# Substitutions in a minibinder against CheX

The target is CheX, a chemotaxis protein from Thermodesulfobacteriota. The site combines an exposed strand with a neighbouring hydrophobic patch and the loops around it. All structures and binding outcomes here are computed predictions, and none comes from an experiment.

Target sequence: MPKVKTINRVAQICCNAVKHVLEQNTGSKIRYSPTIQNVPNISLKPDLGCFVQFSGDYSGLFIMNFSAEAALELYQKAMSFMGLPQEEMAQDYDADEVVNFIGEMVNQIIGTARRMVEEEYGLSASNNQPKAITISSAITMSIATMLDRPVCRRLSFKTENNSAFYVEMNMEQTEFIRLEDFEAQNNHLKERNSSNQGGSDLDIDALIEQYS

Starting 68-residue minibinder: SEEEEEFAEALLSMREAKEYLQGNADIVLRDPNGNVLASLVDGKLSIAKKFEGLMPRYQEAFERALKR

Here is the predicted structure of the unmutated complex.
Amino acid sequence: MPKVKTINRVAQICCNAVKHVLEQNTGSKIRYSPTIQNVPNISLKPDLGCFVQFSGDYSGLFIMNFSAEAALELYQKAMSFMGLPQEEMAQDYDADEVVNFIGEMVNQIIGTARRMVEEEYGLSASNNQPKAITISSAITMSIATMLDRPVCRRLSFKTENNSAFYVEMNMEQTEFIRLEDFEAQNNHLKERNSSNQGGSDLDIDALIEQYS
Amino acid sequence: SEEEEEFAEALLSMREAKEYLQGNADIVLRDPNGNVLASLVDGKLSIAKKFEGLMPRYQEAFERALKR
Repeated sequence: MPKVKTINRVAQICCNAVKHVLEQNTGSKIRYSPTIQNVPNISLKPDLGCFVQFSGDYSGLFIMNFSAEAALELYQKAMSFMGLPQEEMAQDYDADEVVNFIGEMVNQIIGTARRMVEEEYGLSASNNQPKAITISSAITMSIATMLDRPVCRRLSFKTENNSAFYVEMNMEQTEFIRLEDFEAQNNHLKERNSSNQGGSDLDIDALIEQYS
Repeated sequence: SEEEEEFAEALLSMREAKEYLQGNADIVLRDPNGNVLASLVDGKLSIAKKFEGLMPRYQEAFERALKR
């Protein structure tokens, strides 16, 4: 069985959720980096940050940081996709309309990611209302949750116009091990046993060590 | 000063984050060079020496956030 740390699989799910939600709402392409960064902490950063807590079978903090250009582009493309004339659109990234739109997108993104985790692992969490705030270019705000030694990842994205935005997330240090992996391995061994007269059981200790 | 006004705005953002997180996180405010401007660790607010004159202005608001 491949050795993929849970946080990296969750991060990949988050990449897919961001791309799906934003493309569906804007009609434009969203690209994510082929690289997931391991980072020592997570932060709110300029220009527009939005964060949400999730808790349940898994717990953590999910942050999205948008450059002013990315936030405005995504908002305006979404409004255009819905048929709003450009002269009726907000023109500043820190306008209430833009900030509220980003908050709504983050809410849909975390909801989509939670659904995808539940579909794959049968684990559920809930989240609070996302909070969007403008962040001065003079500062960053590092956040250390009270989770014991959480694992932290940064995910990088580009809008269609090549403007940058990021996810910075942490999660409690845990590993999801699907019972279906044991069942699929057992079925594979049964098929081999019919031809090979060999072993019958999964090595549970090896599987646990692989995922620990 | 302009620097003090930017710092005051950043402190308000930090308070908003603290209230949202309901005291379940430590928060460190940094400048672009990584220097610590303020921190909220184990319920204690600390600010950089050059901004100490702003502390009385925001202390009551931060104490309310810390109790939540």

Target residues are labelled CheX, and all others belong to the binder. The binder pairs with the exposed strand through backbone hydrogen bonds from Asn24, Asp26, Val28 and Arg30 to CheX Met146, Ala144, Ser142 and Thr140, respectively. Its first helix lays Ala17, Tyr20 and Leu21 against CheX Phe51. Each design is built on the best so far, called the working design, which is initially this starting sequence.

## Design 1: N24K

Loop residue Asn24 shares a backbone hydrogen bond with CheX Met146. In the model, the N24K variant looks like neither a better nor a worse binder than the working design. Lysine keeps the bond, which needs no particular side chain, and is not carried forward.

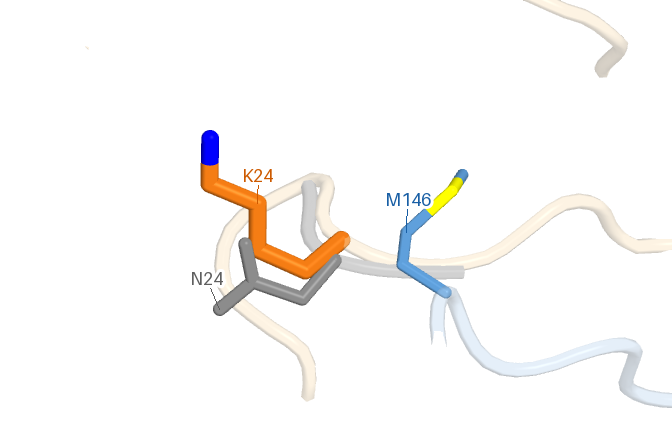
N24K beside CheX Met146, with the old side chain gray, the new one orange and the target blue. Dashes in these pictures mark polar contacts in a single prediction; the discussion ignores those that don't recur across predictions.

## Design 2: A17V

Ala17, in the first helix, rests on CheX Phe51. Against the working design, A17V likely ties on predicted binding and is set aside. Valine also reaches CheX Leu44 and Met141, but Leu21 loses CheX Phe51 and Ile143, so gains and losses may cancel.

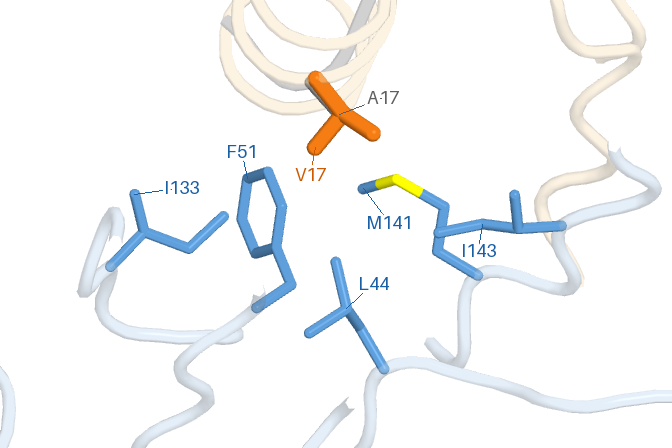
A17V among CheX Leu44, Phe51, Met141 and Ile143.

## Design 3: E19D, I27L and P32A

Helix residue Glu19 has no lasting target contact, strand residue Ile27 lies against CheX Met141, and loop residue Pro32 meets CheX Ala138. Together, E19D, I27L and P32A are a predicted gain for binding, and this becomes the working design.

Leu27 spans CheX Met141 and Ile143, while Asp19 still has no steady partner. Ala32, which has the amide hydrogen that proline lacks, forms a backbone hydrogen bond with CheX Ala138. Elsewhere, Glu9 bonds to CheX Ser136, Ala17 reaches CheX Met141 and Leu37 meets CheX Ile139. Fuller packing and longer strand pairing are plausible causes, though no single substitution can be credited.

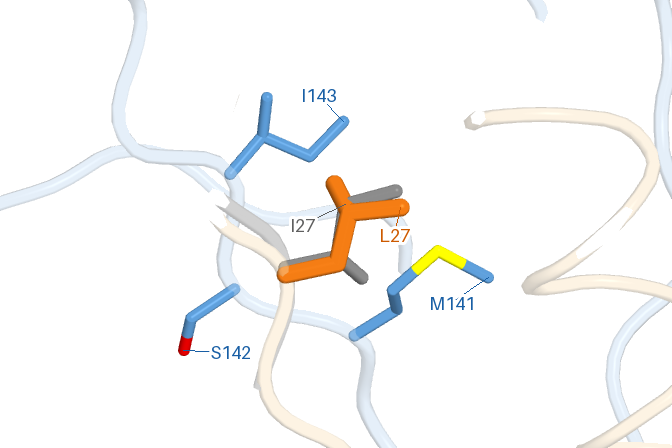
I27L beside CheX Met141, Ser142 and Ile143.

## Design 4: R30T

Strand residue Arg30 pairs with the CheX Thr140 backbone and now also hydrogen-bonds to CheX Ser142. Variant R30T is predicted to be affinity-preserving and is not adopted. Threonine keeps only the backbone bond, and Leu29 and Leu37 lose CheX Ile139, apparently at little cost.

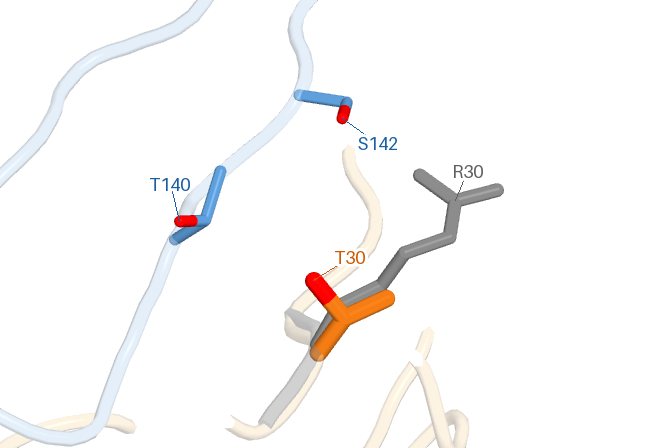
R30T opposite CheX Thr140 and Ser142.

## Design 5: R30D

R30D reverses the charge of the same residue facing CheX Thr140 and Ser142. Here, modelled binding stays where it was, and Arg30 remains. The backbone bond survives, while bonds to CheX Ser142 and Ser136 and some packing by Leu27 and Leu29 disappear. This position seems to contribute mainly its backbone.

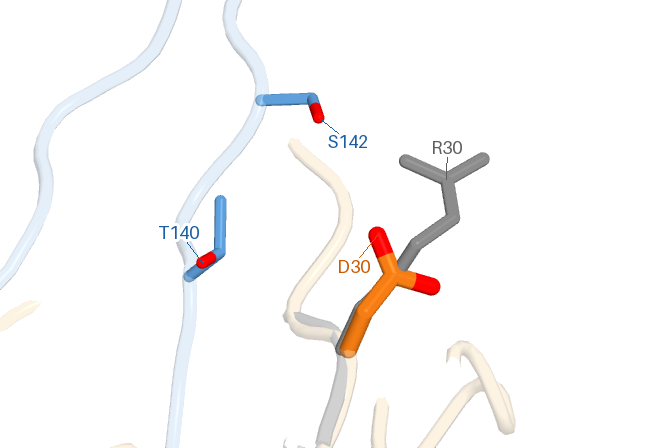
R30D opposite CheX Thr140 and Ser142.

## Design 6: N24L

N24L puts a hydrophobic side chain on the loop residue paired with CheX Met146. In the prediction, this variant looks like a worse binder than the working design and is dropped. The backbone bond persists, but Leu21 loses CheX Gln53. Since lysine is tolerated, the loop may prefer a polar residue.

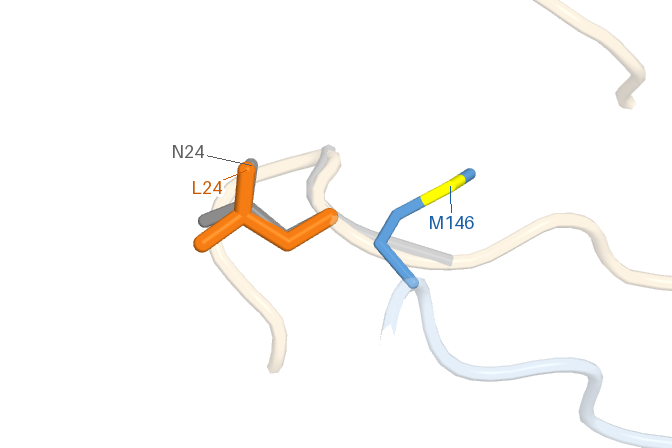
N24L beside CheX Met146.

## Design 7: E16D, A25F and R30V

Helix residue Glu16 leans on CheX Lys131, strand residue Ala25 only grazes CheX Ile143 through Met146, and Arg30 bonds to CheX Thr140 and Ser142. Against the working design, E16D with A25F and R30V likely loses on predicted binding and is discarded.

Phe25 gains contact with CheX Gln53, Ile143 and Thr145, and Val30 keeps the backbone bond. However, the shorter Asp16 hardly reaches CheX Lys131, Leu21 loses CheX Gln53 and Leu27 loses CheX Met141. Either the shortened acid or crowding by the new ring could be responsible.

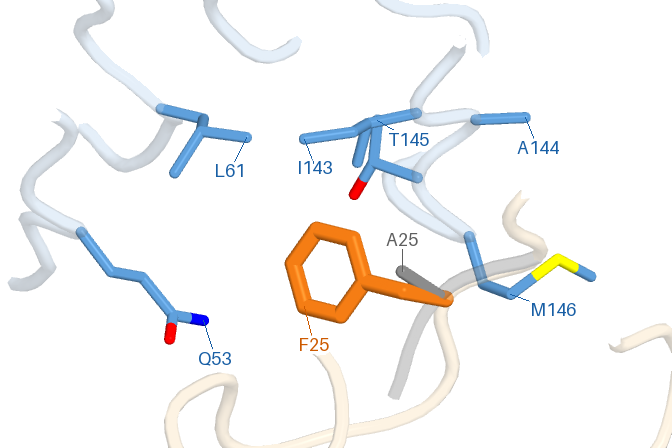
A25F among CheX Gln53, Leu61, Ile143 and Thr145.

## Design 8: S13A, E16D and L27K

Helix residue Ser13 brushes CheX Ile133, Thr134 and Met141, Glu16 meets CheX Lys131, and Leu27 covers CheX Met141 and Ile143. Combined, S13A, E16D and L27K are a large predicted loss for binding and are rejected. The binder cannot be placed reliably, so its new contacts are unknown. Burying lysine's charge in the hydrophobic patch is a plausible cause, but the other substitutions may contribute.

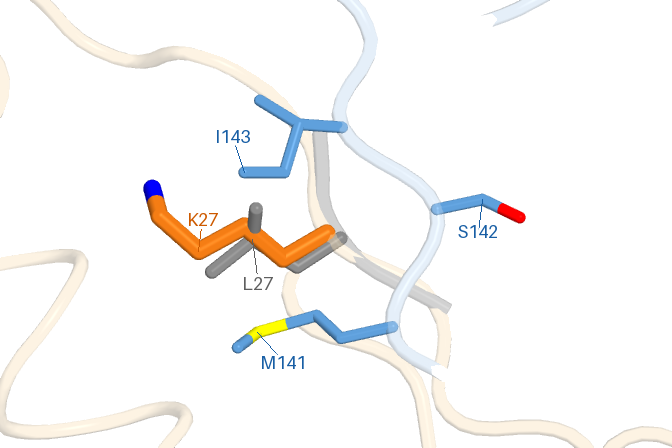
L27K with CheX Met141, Ser142 and Ile143.

## Design 9: Y20I, L27Y and R30Y

Tyr20 nestles among CheX Phe51, Val52, Asn128 and Lys131, hydrogen-bonding to CheX Asn128 and the backbones of CheX Phe51 and Gln129. Leu27 and Arg30 line the target strand. The variant with Y20I, L27Y and R30Y is predicted to be strongly affinity-lowering and is dropped.

Ile20 still touches CheX Phe51 and Lys131 but makes none of those hydrogen bonds. Tyr27 retains leucine's partners, and Tyr30 stays paired while lying against CheX Ser142. Lost polar anchoring at position 20 may explain the decline, perhaps with excess bulk at 27.

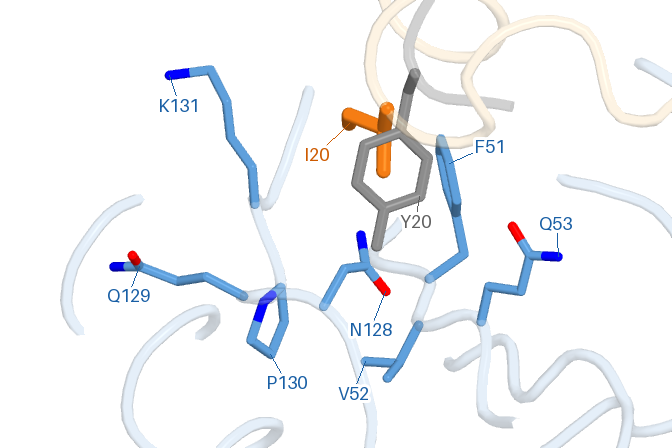
Y20I among CheX Phe51, Val52, Asn128, Gln129 and Lys131.

## Design 10: V28I

Strand residue Val28 pairs with the CheX Ser142 backbone. When it comes to V28I, computed binding is unchanged, so valine stays. Isoleucine makes the same bond, and its extra carbon finds no new partner.

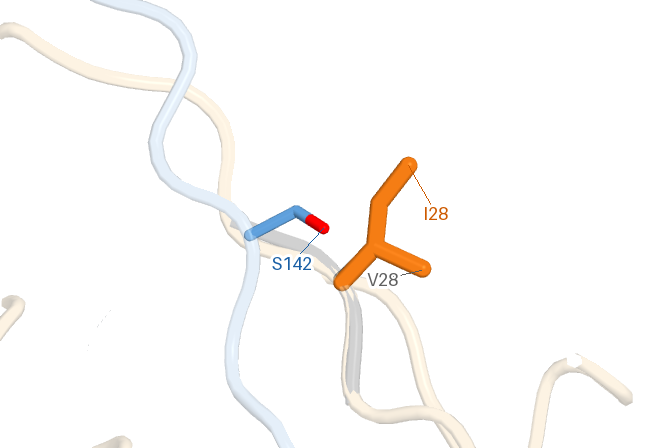
V28I opposite CheX Ser142.

## Design 11: A32S

Ala32 shares a backbone hydrogen bond with CheX Ala138. The modelled A32S variant looks like neither a stronger nor a weaker binder, and alanine stays. Serine preserves the bond, and its hydroxyl appears to add nothing.

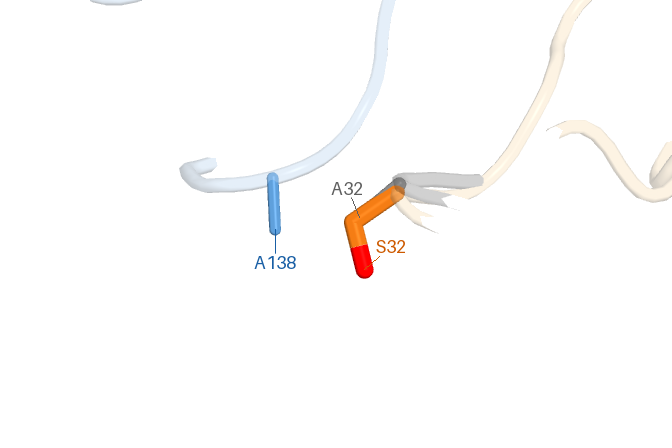
A32S beside CheX Ala138.

## Design 12: R15V, A17V and A32P

Helix residue Arg15 has no regular target partner, Ala17 touches CheX Phe51 and Met141, and Ala32 bonds to CheX Ala138. Against the working design, R15V with A17V and A32P is expected to tie on binding and is not kept. Val15 stays off the interface, Val17 keeps alanine's partners, and Pro32 trades the hydrogen bond for packing. That bond therefore seems dispensable.

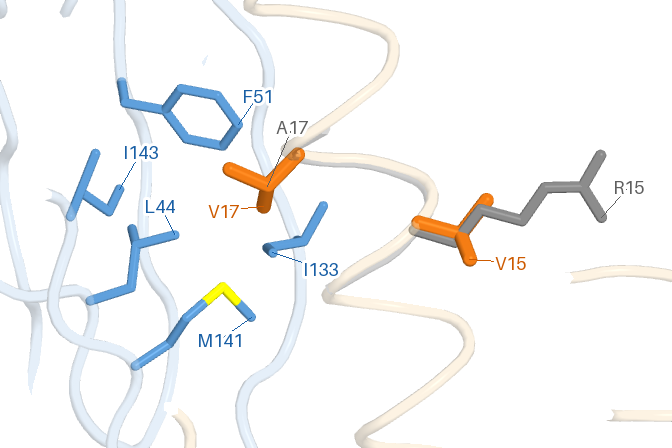
A17V and R15V, with CheX Leu44, Phe51 and Met141.

## Design 13: E6R, Y20R and L27P

Helix residue Glu6 skims the loop around CheX Ser137, Tyr20 is anchored beside CheX Phe51, and Leu27 covers CheX Met141 and Ile143. The variant with E6R, Y20R and L27P is modelled as affinity-preserving and is not adopted.

Arg6 makes only glancing contact. Despite the like charge, Arg20 lies against CheX Lys131 as well as Phe51, and it hydrogen-bonds with CheX Asn128 and Pro130, perhaps standing in for tyrosine. Pro27 holds only CheX Met141, and Asn24 loses its backbone bond. Proline usually disrupts strands, and the contacts do not fully explain the tie.

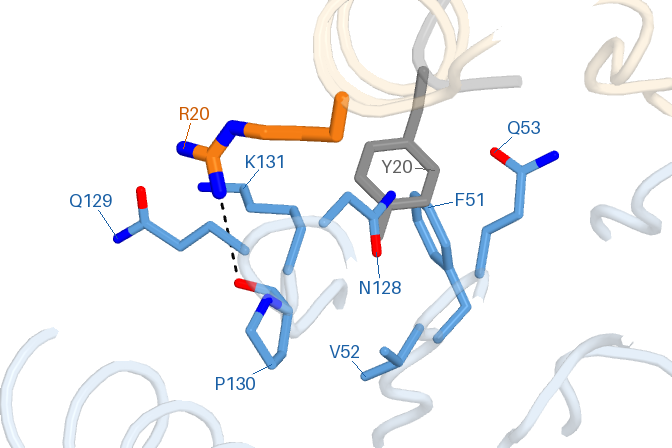
Y20R among CheX Phe51, Asn128, Pro130 and Lys131.

## Design 14: E9L, V28S and A32K

Helix residue Glu9 hydrogen-bonds to CheX Ser136, while Val28 and Ala32 pair with CheX Ser142 and Ala138. With E9L, V28S and A32K, predicted binding stays level, and none is retained. Ser28 remains paired, but Leu9 and Lys32 give up their bonds, suggesting that these peripheral links matter little.

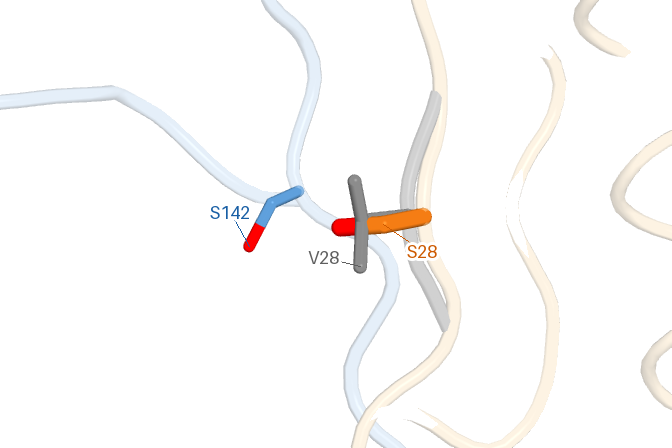
V28S opposite CheX Ser142.

## Design 15: D26V, L27Y and V28H

Asp26 and Val28 pair with CheX Ala144 and Ser142, flanking Leu27 on the hydrophobic patch. The D26V, L27Y and V28H variant looks like a worse binder in the model and is discarded. Both backbone pairings hold, but Tyr27 touches CheX Ile143 without Met141. Tyrosine may fit less well than leucine, although its effect is not isolated.

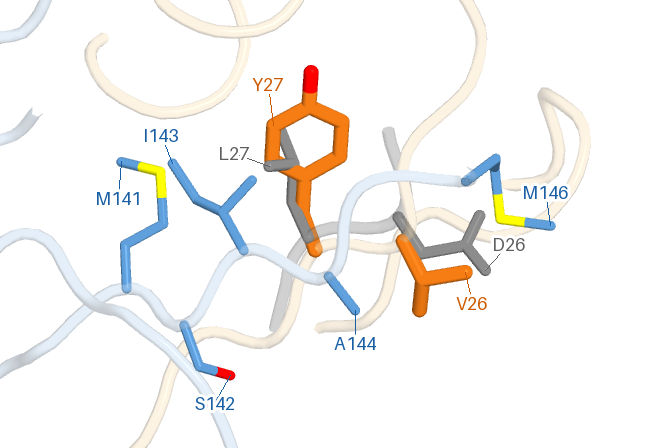
D26V and L27Y along CheX Met141, Ile143 and Ala144.

## Design 16: S13N

Ser13 sits at the edge of contact with CheX Ile133, Thr134 and Met141. Against the working design, S13N likely wins on predicted binding and is carried forward.

Asn13 settles against CheX Ile133. Glu16 gains a salt bridge with CheX Lys131 and Glu6 meets CheX Ser137, while Ala32 loses its backbone bond. The longer side chain probably fills a gap and seats the helix better.

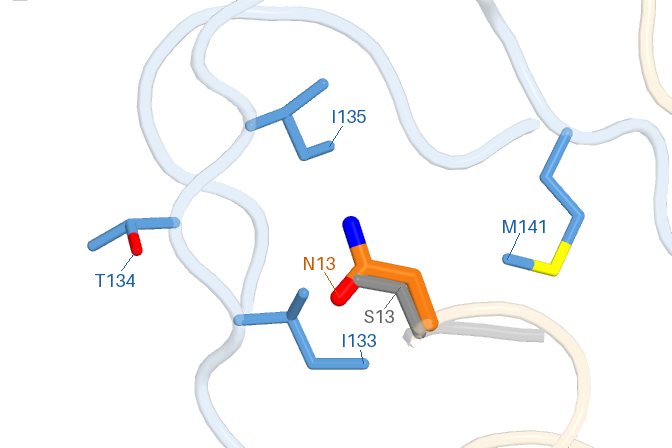
S13N beside CheX Ile133, Thr134, Ile135 and Met141.

## Design 17: N24K, V28T and R30T

Asn24, Val28 and Arg30 pair with CheX Met146, Ser142 and Thr140. Together, N24K, V28T and R30T are predicted to be binding-neutral and are left out. Each pairing survives, and Ala32 regains its bond to CheX Ala138, consistent with these positions working through their backbones.

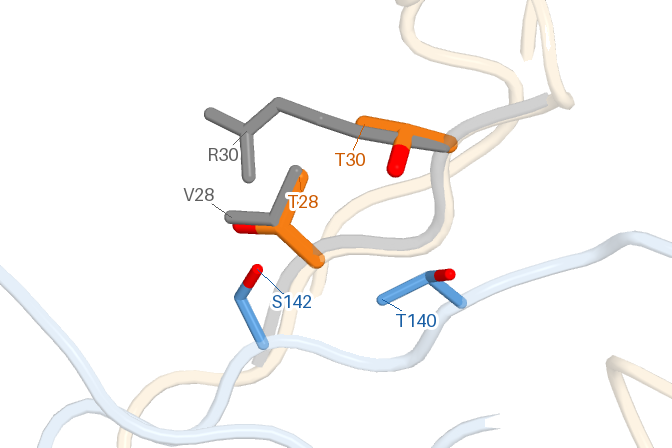
R30T and V28T opposite CheX Thr140 and Ser142.

## Design 18: R30T

In the current working design, Arg30 makes only its backbone bond to CheX Thr140. Variant R30T is again computed to preserve affinity, and arginine stays. Threonine keeps the pairing, and Tyr20 adds a bond to the CheX Gln53 backbone without evident benefit.

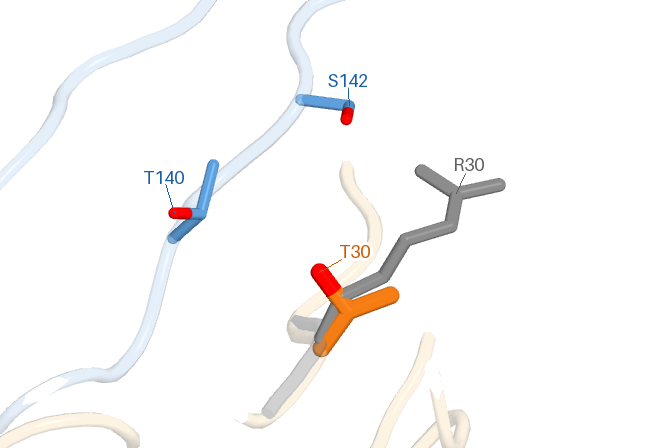
R30T beside CheX Thr140 and Ser142.

## The resulting design

Design 16 is the best overall, carrying S13N, E19D, I27L and P32A. It is predicted to bind better than the start, with a confidently modelled interface.

Final sequence: SEEEEEFAEALLNMREAKDYLQGNADLVLRDANGNVLASLVDGKLSIAKKFEGLMPRYQEAFERALKR

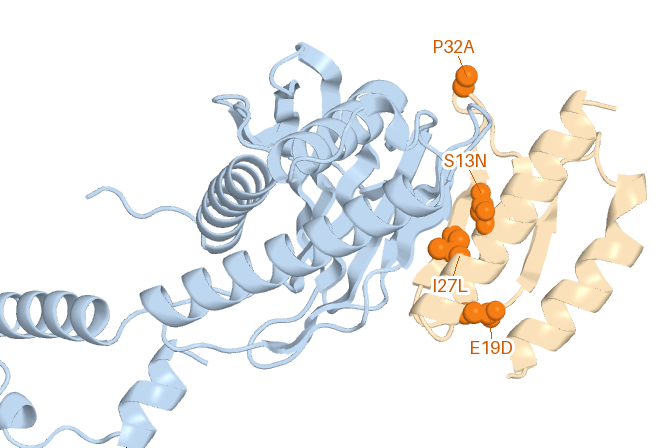
The whole complex, with CheX pale blue, the binder pale orange and side chains that differ from the start as orange spheres.

## What CheX wants from a binder

The predictions favor backbone pairing with CheX Thr140 through Met146, supplied by binder positions 24, 26, 28 and 30. Positions 28 and 30 accept several side chains, whereas 24 does better with asparagine or lysine than with leucine. Between these pairings, Leu27 covers CheX Met141 and Ile143. Lysine and tyrosine there appear only in combinations predicted to bind worse, so both are best avoided.

On the helix, the predictions favor hydrophobic residues at 17 and 21 over CheX Phe51, and asparagine at 13 against CheX Ile133, the only gain traced to a single substitution. Position 20 appears to need a long side chain that both packs and hydrogen-bonds, such as tyrosine or possibly arginine, rather than isoleucine. Glutamate at 16 reaches CheX Lys131, while the shorter aspartate occurs only in losing combinations. Peripheral positions 9 and 32 seem to leave more freedom.